Engineer: A tryptophan sits on a strand of our target, the poly-beta-hydroxybutyrate-responsive repressor, with arginines and tyrosines nearby.

The target sequence is MYGSEARGLLHPFLLLLICERPGHGYELIDRLACLGVPDVEPGHAYRVLRNLERERLVVSTWVPSETGPARRRYELTREGLADLGSWMARLARLGEVLDACVTRWGKAAARAAARGSDASAPAPRPPEGRVPGGRRSSSAVT

The starting minibinder is SDKEVFERATDASEEYNILKFKVKAEKDDKKKEKYKELKKKAGKERAKSAKEALELQKKLAAQ

Predicted structure:
């Protein structure tokens, strides 16, 4: 499930990274992982890059290298920048909806807790930040 | 064509890099060893295609 949704978003994510700074394929895939999208399948990411070029949303140029053959550097086209903007607007709208859903769940959970003297089952709790344990959180490590 | 030479080198490098990522990410020792073997084979093809692309690059630069 989560991986399937990320697969559908690699297109705008790669456009964003290229927009911020043109780069080579390996570098872009590495930067994609740093964006916080877990379990990016690298073969899929390379295929998305190829598709972006096929659609003329990016172009690649061969850049000379002292340590080996020229490498392919990707840059956005004007069409790619427009496509990125469209995607970002759609994602921004989705983010607002998701935020609203989390807020509504938190309010529903609070109402259920207020009815807690009732025999009814309590509502699920929203995710909450971890309070630092006074005695080092168990295995305090990430 | 000249483009095809660079495309082959790119394809071989991407295949190698995919396997490099898989070796790094794989936690199962048996699967990790399989990816290492595949990476070794892909490395040979990467080296061959990189040599061809480098020779073409030198030829074009000498024009």
């Amino acid at each position: 499930m989560y991986g399937s949704e990320a697969r559908g978003l690699l297109h705008p994510f790669l456009l964003l990274l290229i927009c911020e700074r043109p780069g080579h394929g390996y570098e872009l895939i590495d930067r994609l992982a740093c964006l916080g999208v877990p379990d990016v399948e690298p073969g899929h990411a390379y295929r998305v890059l190829r598709n972006l070029e096929r659609e003329r949303l990016v172009v690649s140029t061969w850049v000379p290298s002292e340590t080996g053959p020229a490498r392919r550097r990707y840059e956005l086209t004007r069409e790619g920048l427009a496509d990125l903007g469209s995607w970002m607007a759609r994602l921004a709208r989705l983010g607002e909806v998701l935020d609203a859903c989390v807020t509504r769940w938190g309010k529903a959970a609070a109402r259920a807790a207020a009815r807690g003297s009732d025999a009814s089952a309590p509502a699920p709790r929203p995710p909450e930040g971890r309070v630092p344990g006074g005695r080092r959180s168990s295995s305090a490590v990430t | 064509s000249d483009k095809e030479v660079f495309e082959r080198a790119t394809d071989a490098s991407e295949e190698y890099n995919i396997l490099k990522f898989k070796v790094k990410a794989e936690k199962d020792d048996k699967k990790k060893e399989k990816y290492k073997e595949l990476k070794k084979k892909a490395g040979k093809e990467r080296a061959k295609s990189a040599k061809e692309a480098l020779e073409l690059q030198k030829k074009l630069a000498a024009q």

What does Q57->A in the binder's second helix do?

Analyst: Every structure and outcome here is a computed prediction, untested by experiment. This substitution is predicted to weaken binding. Neither version has a reliable placement on the target, so contacts cannot explain why. The starting design remains the current lead.

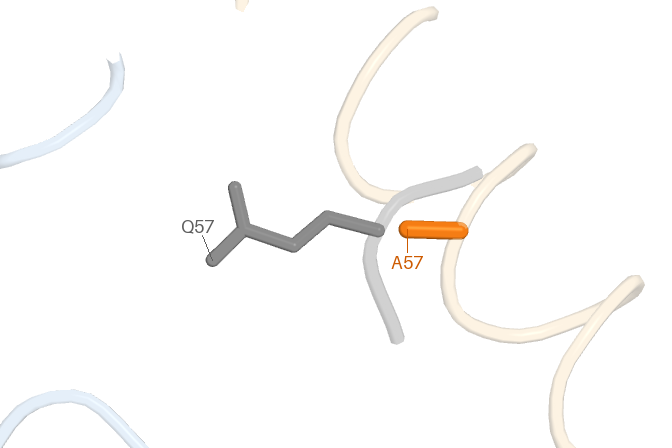
Q57->A, with the old binder overlaid on the new pose; close-ups show old side chains in gray, new ones in orange and target residues in blue, though none is near enough here. Throughout, dashed lines are the polar contacts of just the one model drawn; the discussion ignores those that don't recur across predictions.

Engineer: What about T10->A, E14->D and N17->D in the first helix?

Analyst: This mutant is expected to be a far stronger binder and becomes the current lead. It has a defined pose, with A10 against target R72. Binder D14 meets target Y46 and forms a salt bridge with R72, while D17 does likewise with target Y26 and R71. Short acidic side chains plausibly suit this basic patch, though no single substitution can be credited.

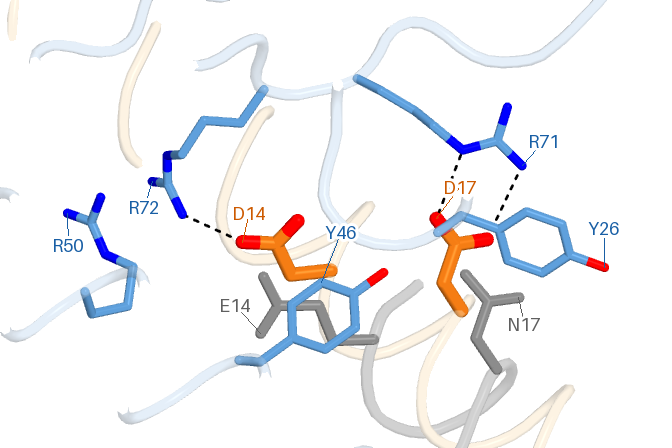
E14->D and N17->D with target Y26, Y46, R50, R71 and R72.

Engineer: On that lead, how do S13->N, A50->D and L54->I fare?

Analyst: They are predicted to be very harmful, so the lead stays. N13 keeps the serine's hydrogen bond to the target's A70 backbone. D50 bonds there too, whereas alanine only grazed target W62. But I54 nearly loses the leucine's contact with W62, and that looser packing may outweigh the added bond.

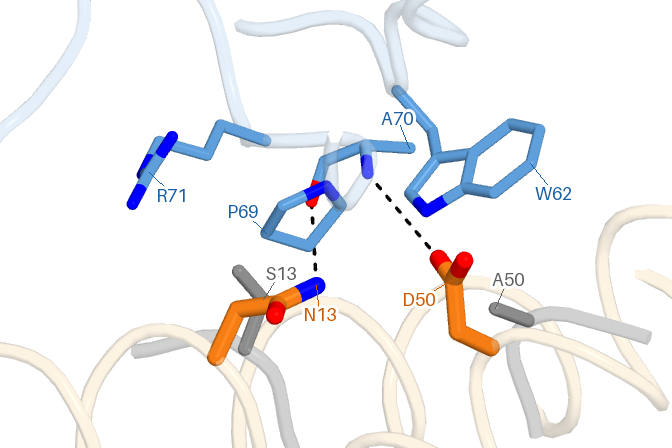
S13->N and A50->D with target W62, P69, A70 and R71.

Engineer: And E7->A, K20->R and F21->Y?

Analyst: Binding is predicted to weaken sharply, and they are dropped. In the lead, E7 pairs with target R50 and R72, K20 rests on target Y26 near the like-charged R71, and F21 lies against target Y26, I29 and P42. The mutant cannot be placed reliably, leaving the cause unclear.

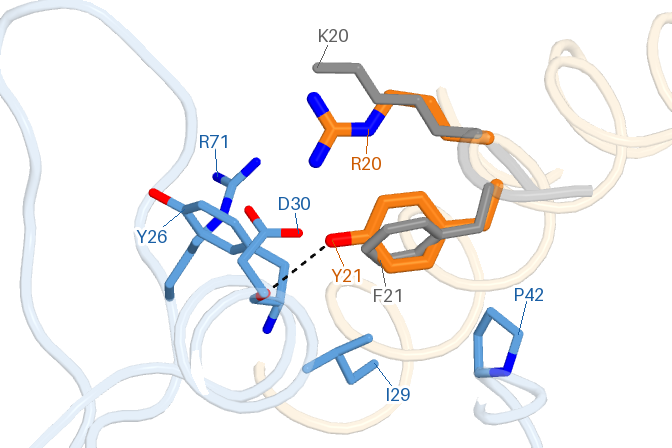
F21->Y and K20->R with target Y26, I29, D30, P42 and R71.

Engineer: What happens with E7->T, D11->R and A53->S?

Analyst: This is expected to be a much weaker binder, so the lead holds. The substitutions remove two acidic partners of target R72 and make a contact with target W62 more polar, and no dependable pose remains. Repulsion between binder R11 and the target's arginines may contribute.

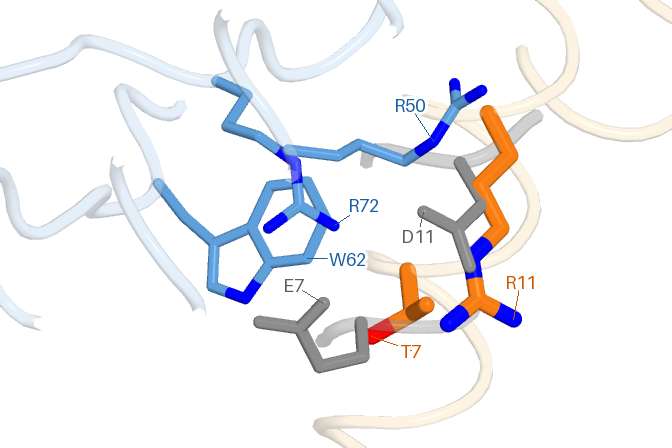
E7->T and D11->R with target R50, W62 and R72.

Engineer: How about A10->P, S13->A and D17->N?

Analyst: That set is predicted to be very harmful and is discarded. The lead uses these positions to reach target R72, the A70 backbone, Y26 and R71, while the mutant's placement is uncertain. Proline may distort the helix, alanine lacks serine's hydroxyl, and asparagine cannot form a salt bridge. Any of these could matter.

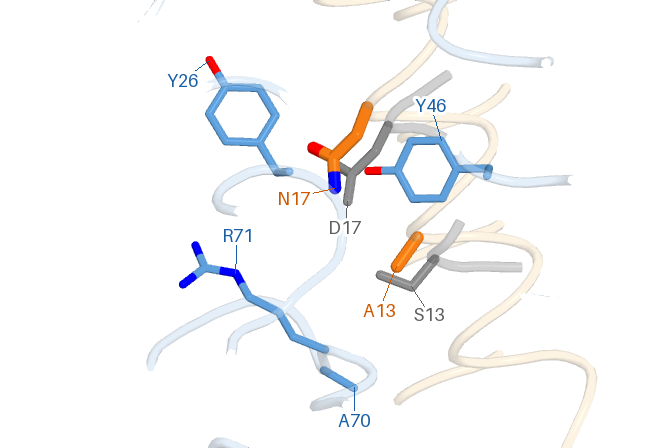
D17->N and S13->A with target Y26, Y46, A70 and R71.

Engineer: What does A10->Y do alone?

Analyst: It is predicted to strengthen binding and joins the current lead. Alanine touched only target R72, whereas the ring also reaches R50 and W62. Binder D11 gains a salt bridge to target R50, and D17 gains packing and a hydrogen bond with target Y46. These gains apparently outweigh the lost bridges from binder E7 and D11 to R72, and the lost bond from binder S13 to target A70.

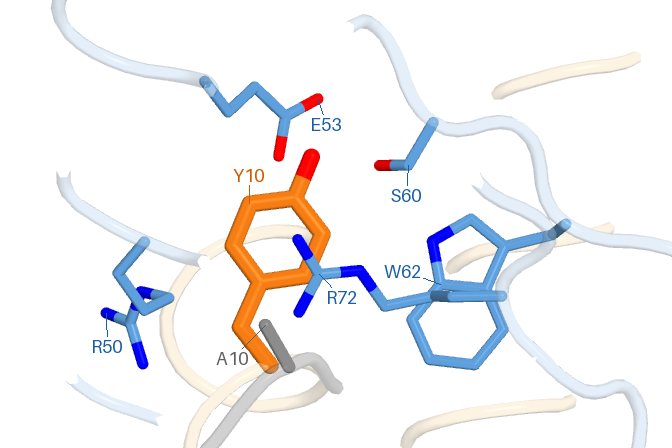
A10->Y, with the old binder overlaid on the new pose, beside target R50, E53, S60, W62 and R72.

Engineer: And adding A9->F, L54->K and Q57->Y?

Analyst: They are predicted to weaken binding greatly and are not kept. F9 adds target A70 to its W62 contact, but K54 loses the leucine's contacts with target P64 and A70. Y57 trades target T61 for P64 and gives up the hydrogen bond to the W62 backbone. Binder Y10, A47 and A50 also lose contacts, suggesting a poorer overall fit.

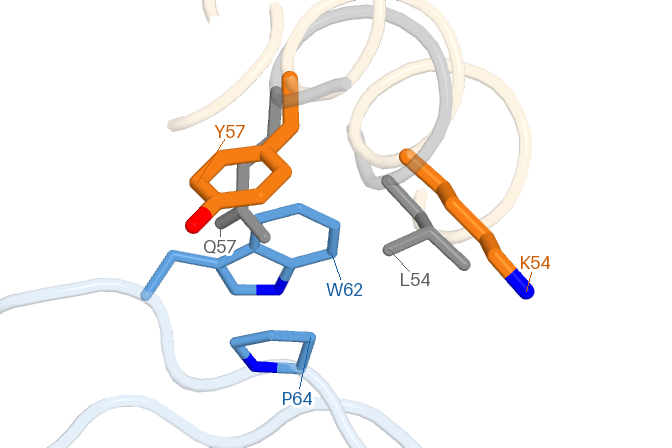
Q57->Y and L54->K, with the old binder overlaid on the new pose, beside target W62 and P64.

Engineer: What about just A9->V?

Analyst: It is predicted to be very harmful, so alanine stays. Either side chain touches target W62, but with valine, binder F6 loses its contact with that ring, although Y10 gains a hydrogen bond to target E53. The branched valine may crowd the site or suit the helix less well.

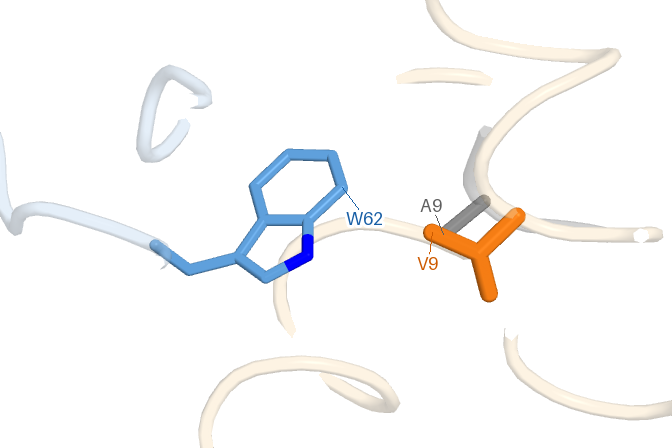
A9->V with target W62.

Engineer: And D28->S?

Analyst: That is predicted to be harmless but no improvement, and the lead is unchanged. Neither residue at this binder loop position makes lasting contact with the target.

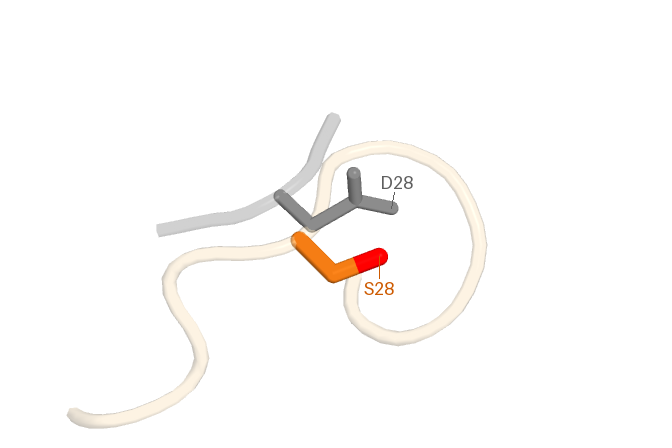
D28->S, with no target residue near enough to draw.

Engineer: How do Y10->A, S13->E and K58->E compare?

Analyst: Together they are predicted to be helpful, and this mutant becomes the current lead. A10 gives up the ring's contacts with target R50 and W62, but still touches R72 and hydrogen-bonds to it through the binder's backbone. Where S13 only brushed W62, E13 lies against both W62 and R72, forming a salt bridge with the arginine and a hydrogen bond to its backbone. Position 58 has no steady partner either way. E13 is the likeliest contributor, though it is not isolated.

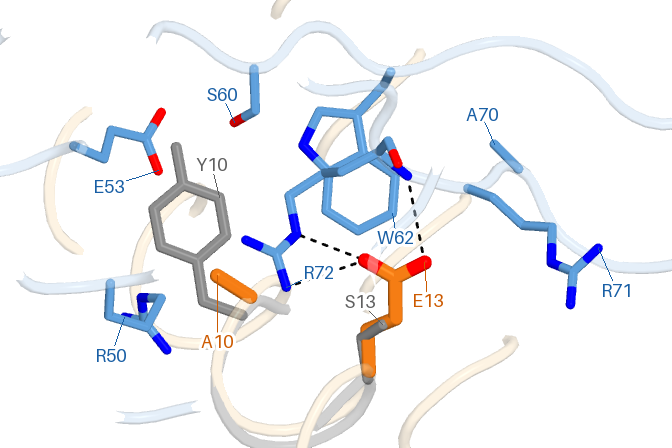
Y10->A and S13->E with target residues including R50, W62 and R72.

Engineer: From there, what about D17->S, A47->K and Q57->L?

Analyst: The mutant is expected to be a far weaker binder and is set aside. All three positions keep their packing partners, but S17 loses the hydrogen bond to target Y46, and L57 loses the one to the target's W62 backbone. Binder F6, A50 and A53 also come away from W62, so both polar and packing losses may count.

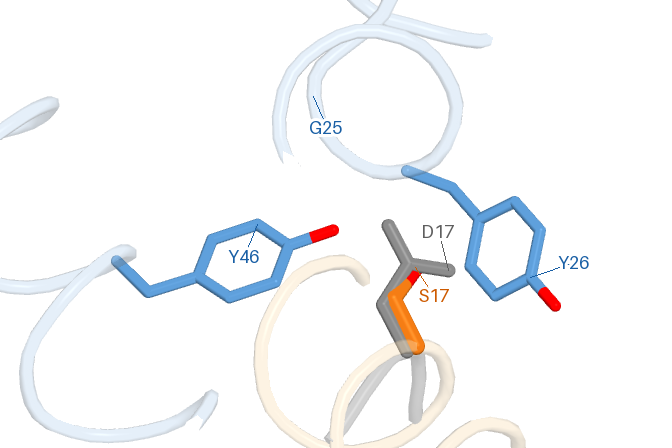
D17->S with target G25, Y26 and Y46.

Engineer: And D17->Q, A53->M and Q57->M?

Analyst: They are predicted to weaken binding severely, leaving the lead in place. The residues that hydrogen-bonded to target Y46 and W62 are replaced, and a small side chain against W62 grows. Crowding is possible, but without a trustworthy pose that is a guess.

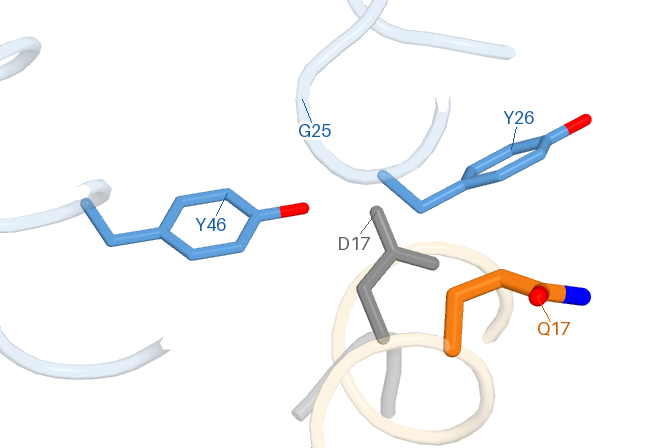
D17->Q with target G25, Y26 and Y46.

Engineer: What do K24->I, R46->K and A47->V give?

Analyst: Predicted binding is about the same, and they are not adopted. I24 loses the salt bridge to target D30 and only skims Y26. Binder K46 loosens contact with target P69 but avoids the arginine's closeness to target R71, while V47 still touches P69. These effects may cancel, or each may be small.

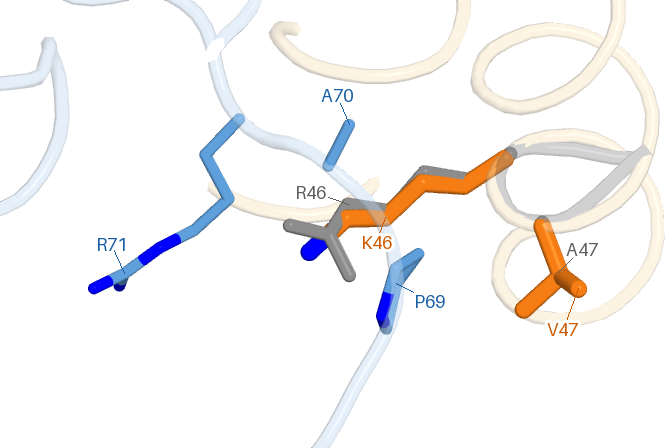
R46->K and A47->V with target P69, A70 and R71.

Engineer: How about E7->A by itself?

Analyst: It is predicted to be harmless, with no gain, so the lead keeps E7. The salt bridge to target R50 dwindles to a faint touch, perhaps tolerated because binder D11 and D14 also pair with that arginine.

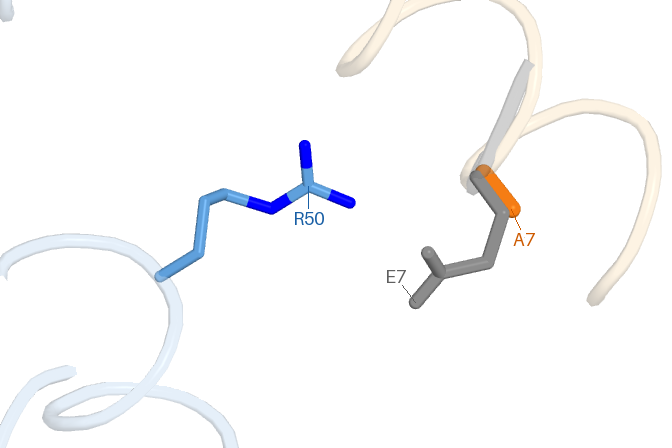
E7->A with target R50.

Engineer: And D17->E, F21->Y and Q57->M?

Analyst: This is expected to be a much weaker binder and is rejected. E17 loses target Y26 and the hydrogen bond to Y46. Binder F21 covered target Y26, I29, D30, P42 and Y46, but Y21 retains only P42, perhaps because its hydroxyl fits poorly. M57 adds target T61 but loses the W62 backbone bond. Binder I18, K20 and K24 lose contacts too, and the blame cannot be separated.

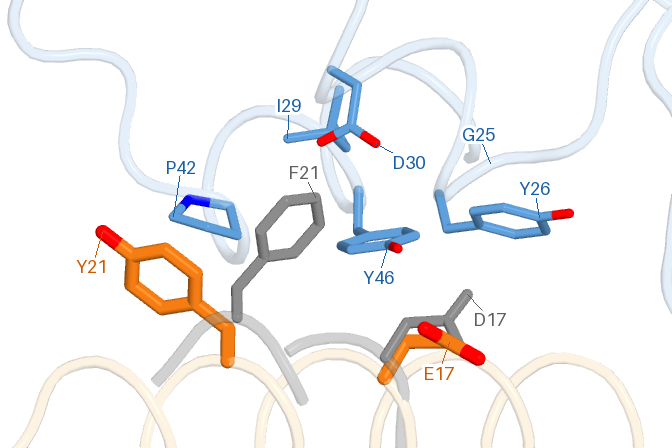
F21->Y and D17->E with target Y26, I29, D30, P42 and Y46.

Engineer: Which design is best overall?

Analyst: The one carrying T10->A, S13->E, E14->D, N17->D and K58->E, which is predicted to bind far more strongly than the start, with a confidently modelled interface.

Its sequence is SDKEVFERAADAEDEYDILKFKVKAEKDDKKKEKYKELKKKAGKERAKSAKEALELQEKLAAQ

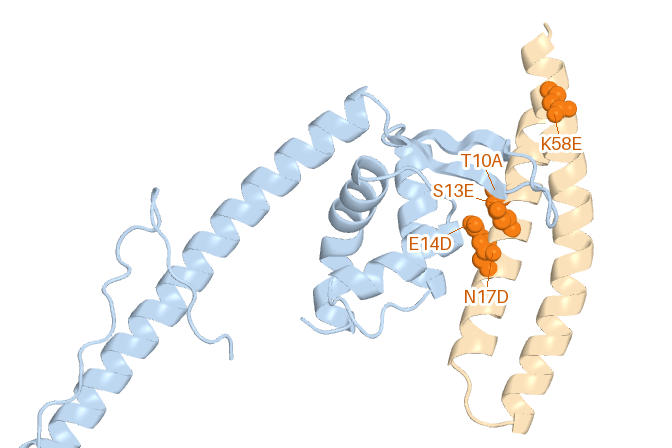
The final complex, with the target pale blue, the binder pale orange and side chains that differ from the start as orange spheres.

Engineer: So what does this target want from a binder?

Analyst: The predictions favor an acidic face on the binder's first helix, with D11, E13 and D14 meeting target R50 and R72, and D17 hydrogen-bonding to target Y46. Beside them, the binder's hydrophobic I18 and F21 cover the patch around target P42. Target W62 is best surrounded by the binder's small A9, A50 and A53 and larger nonpolar F6 and L54, with Q57 bonding to its backbone.

Binder position 10 accommodates alanine or tyrosine, depending on its neighbors, and positions 7 and 28 each tolerate a substitution. The predictions argue directly against valine at 9. They also disfavor replacing D17, F21, L54 or Q57, or putting a positive charge at 11, though that evidence comes mostly from combined substitutions.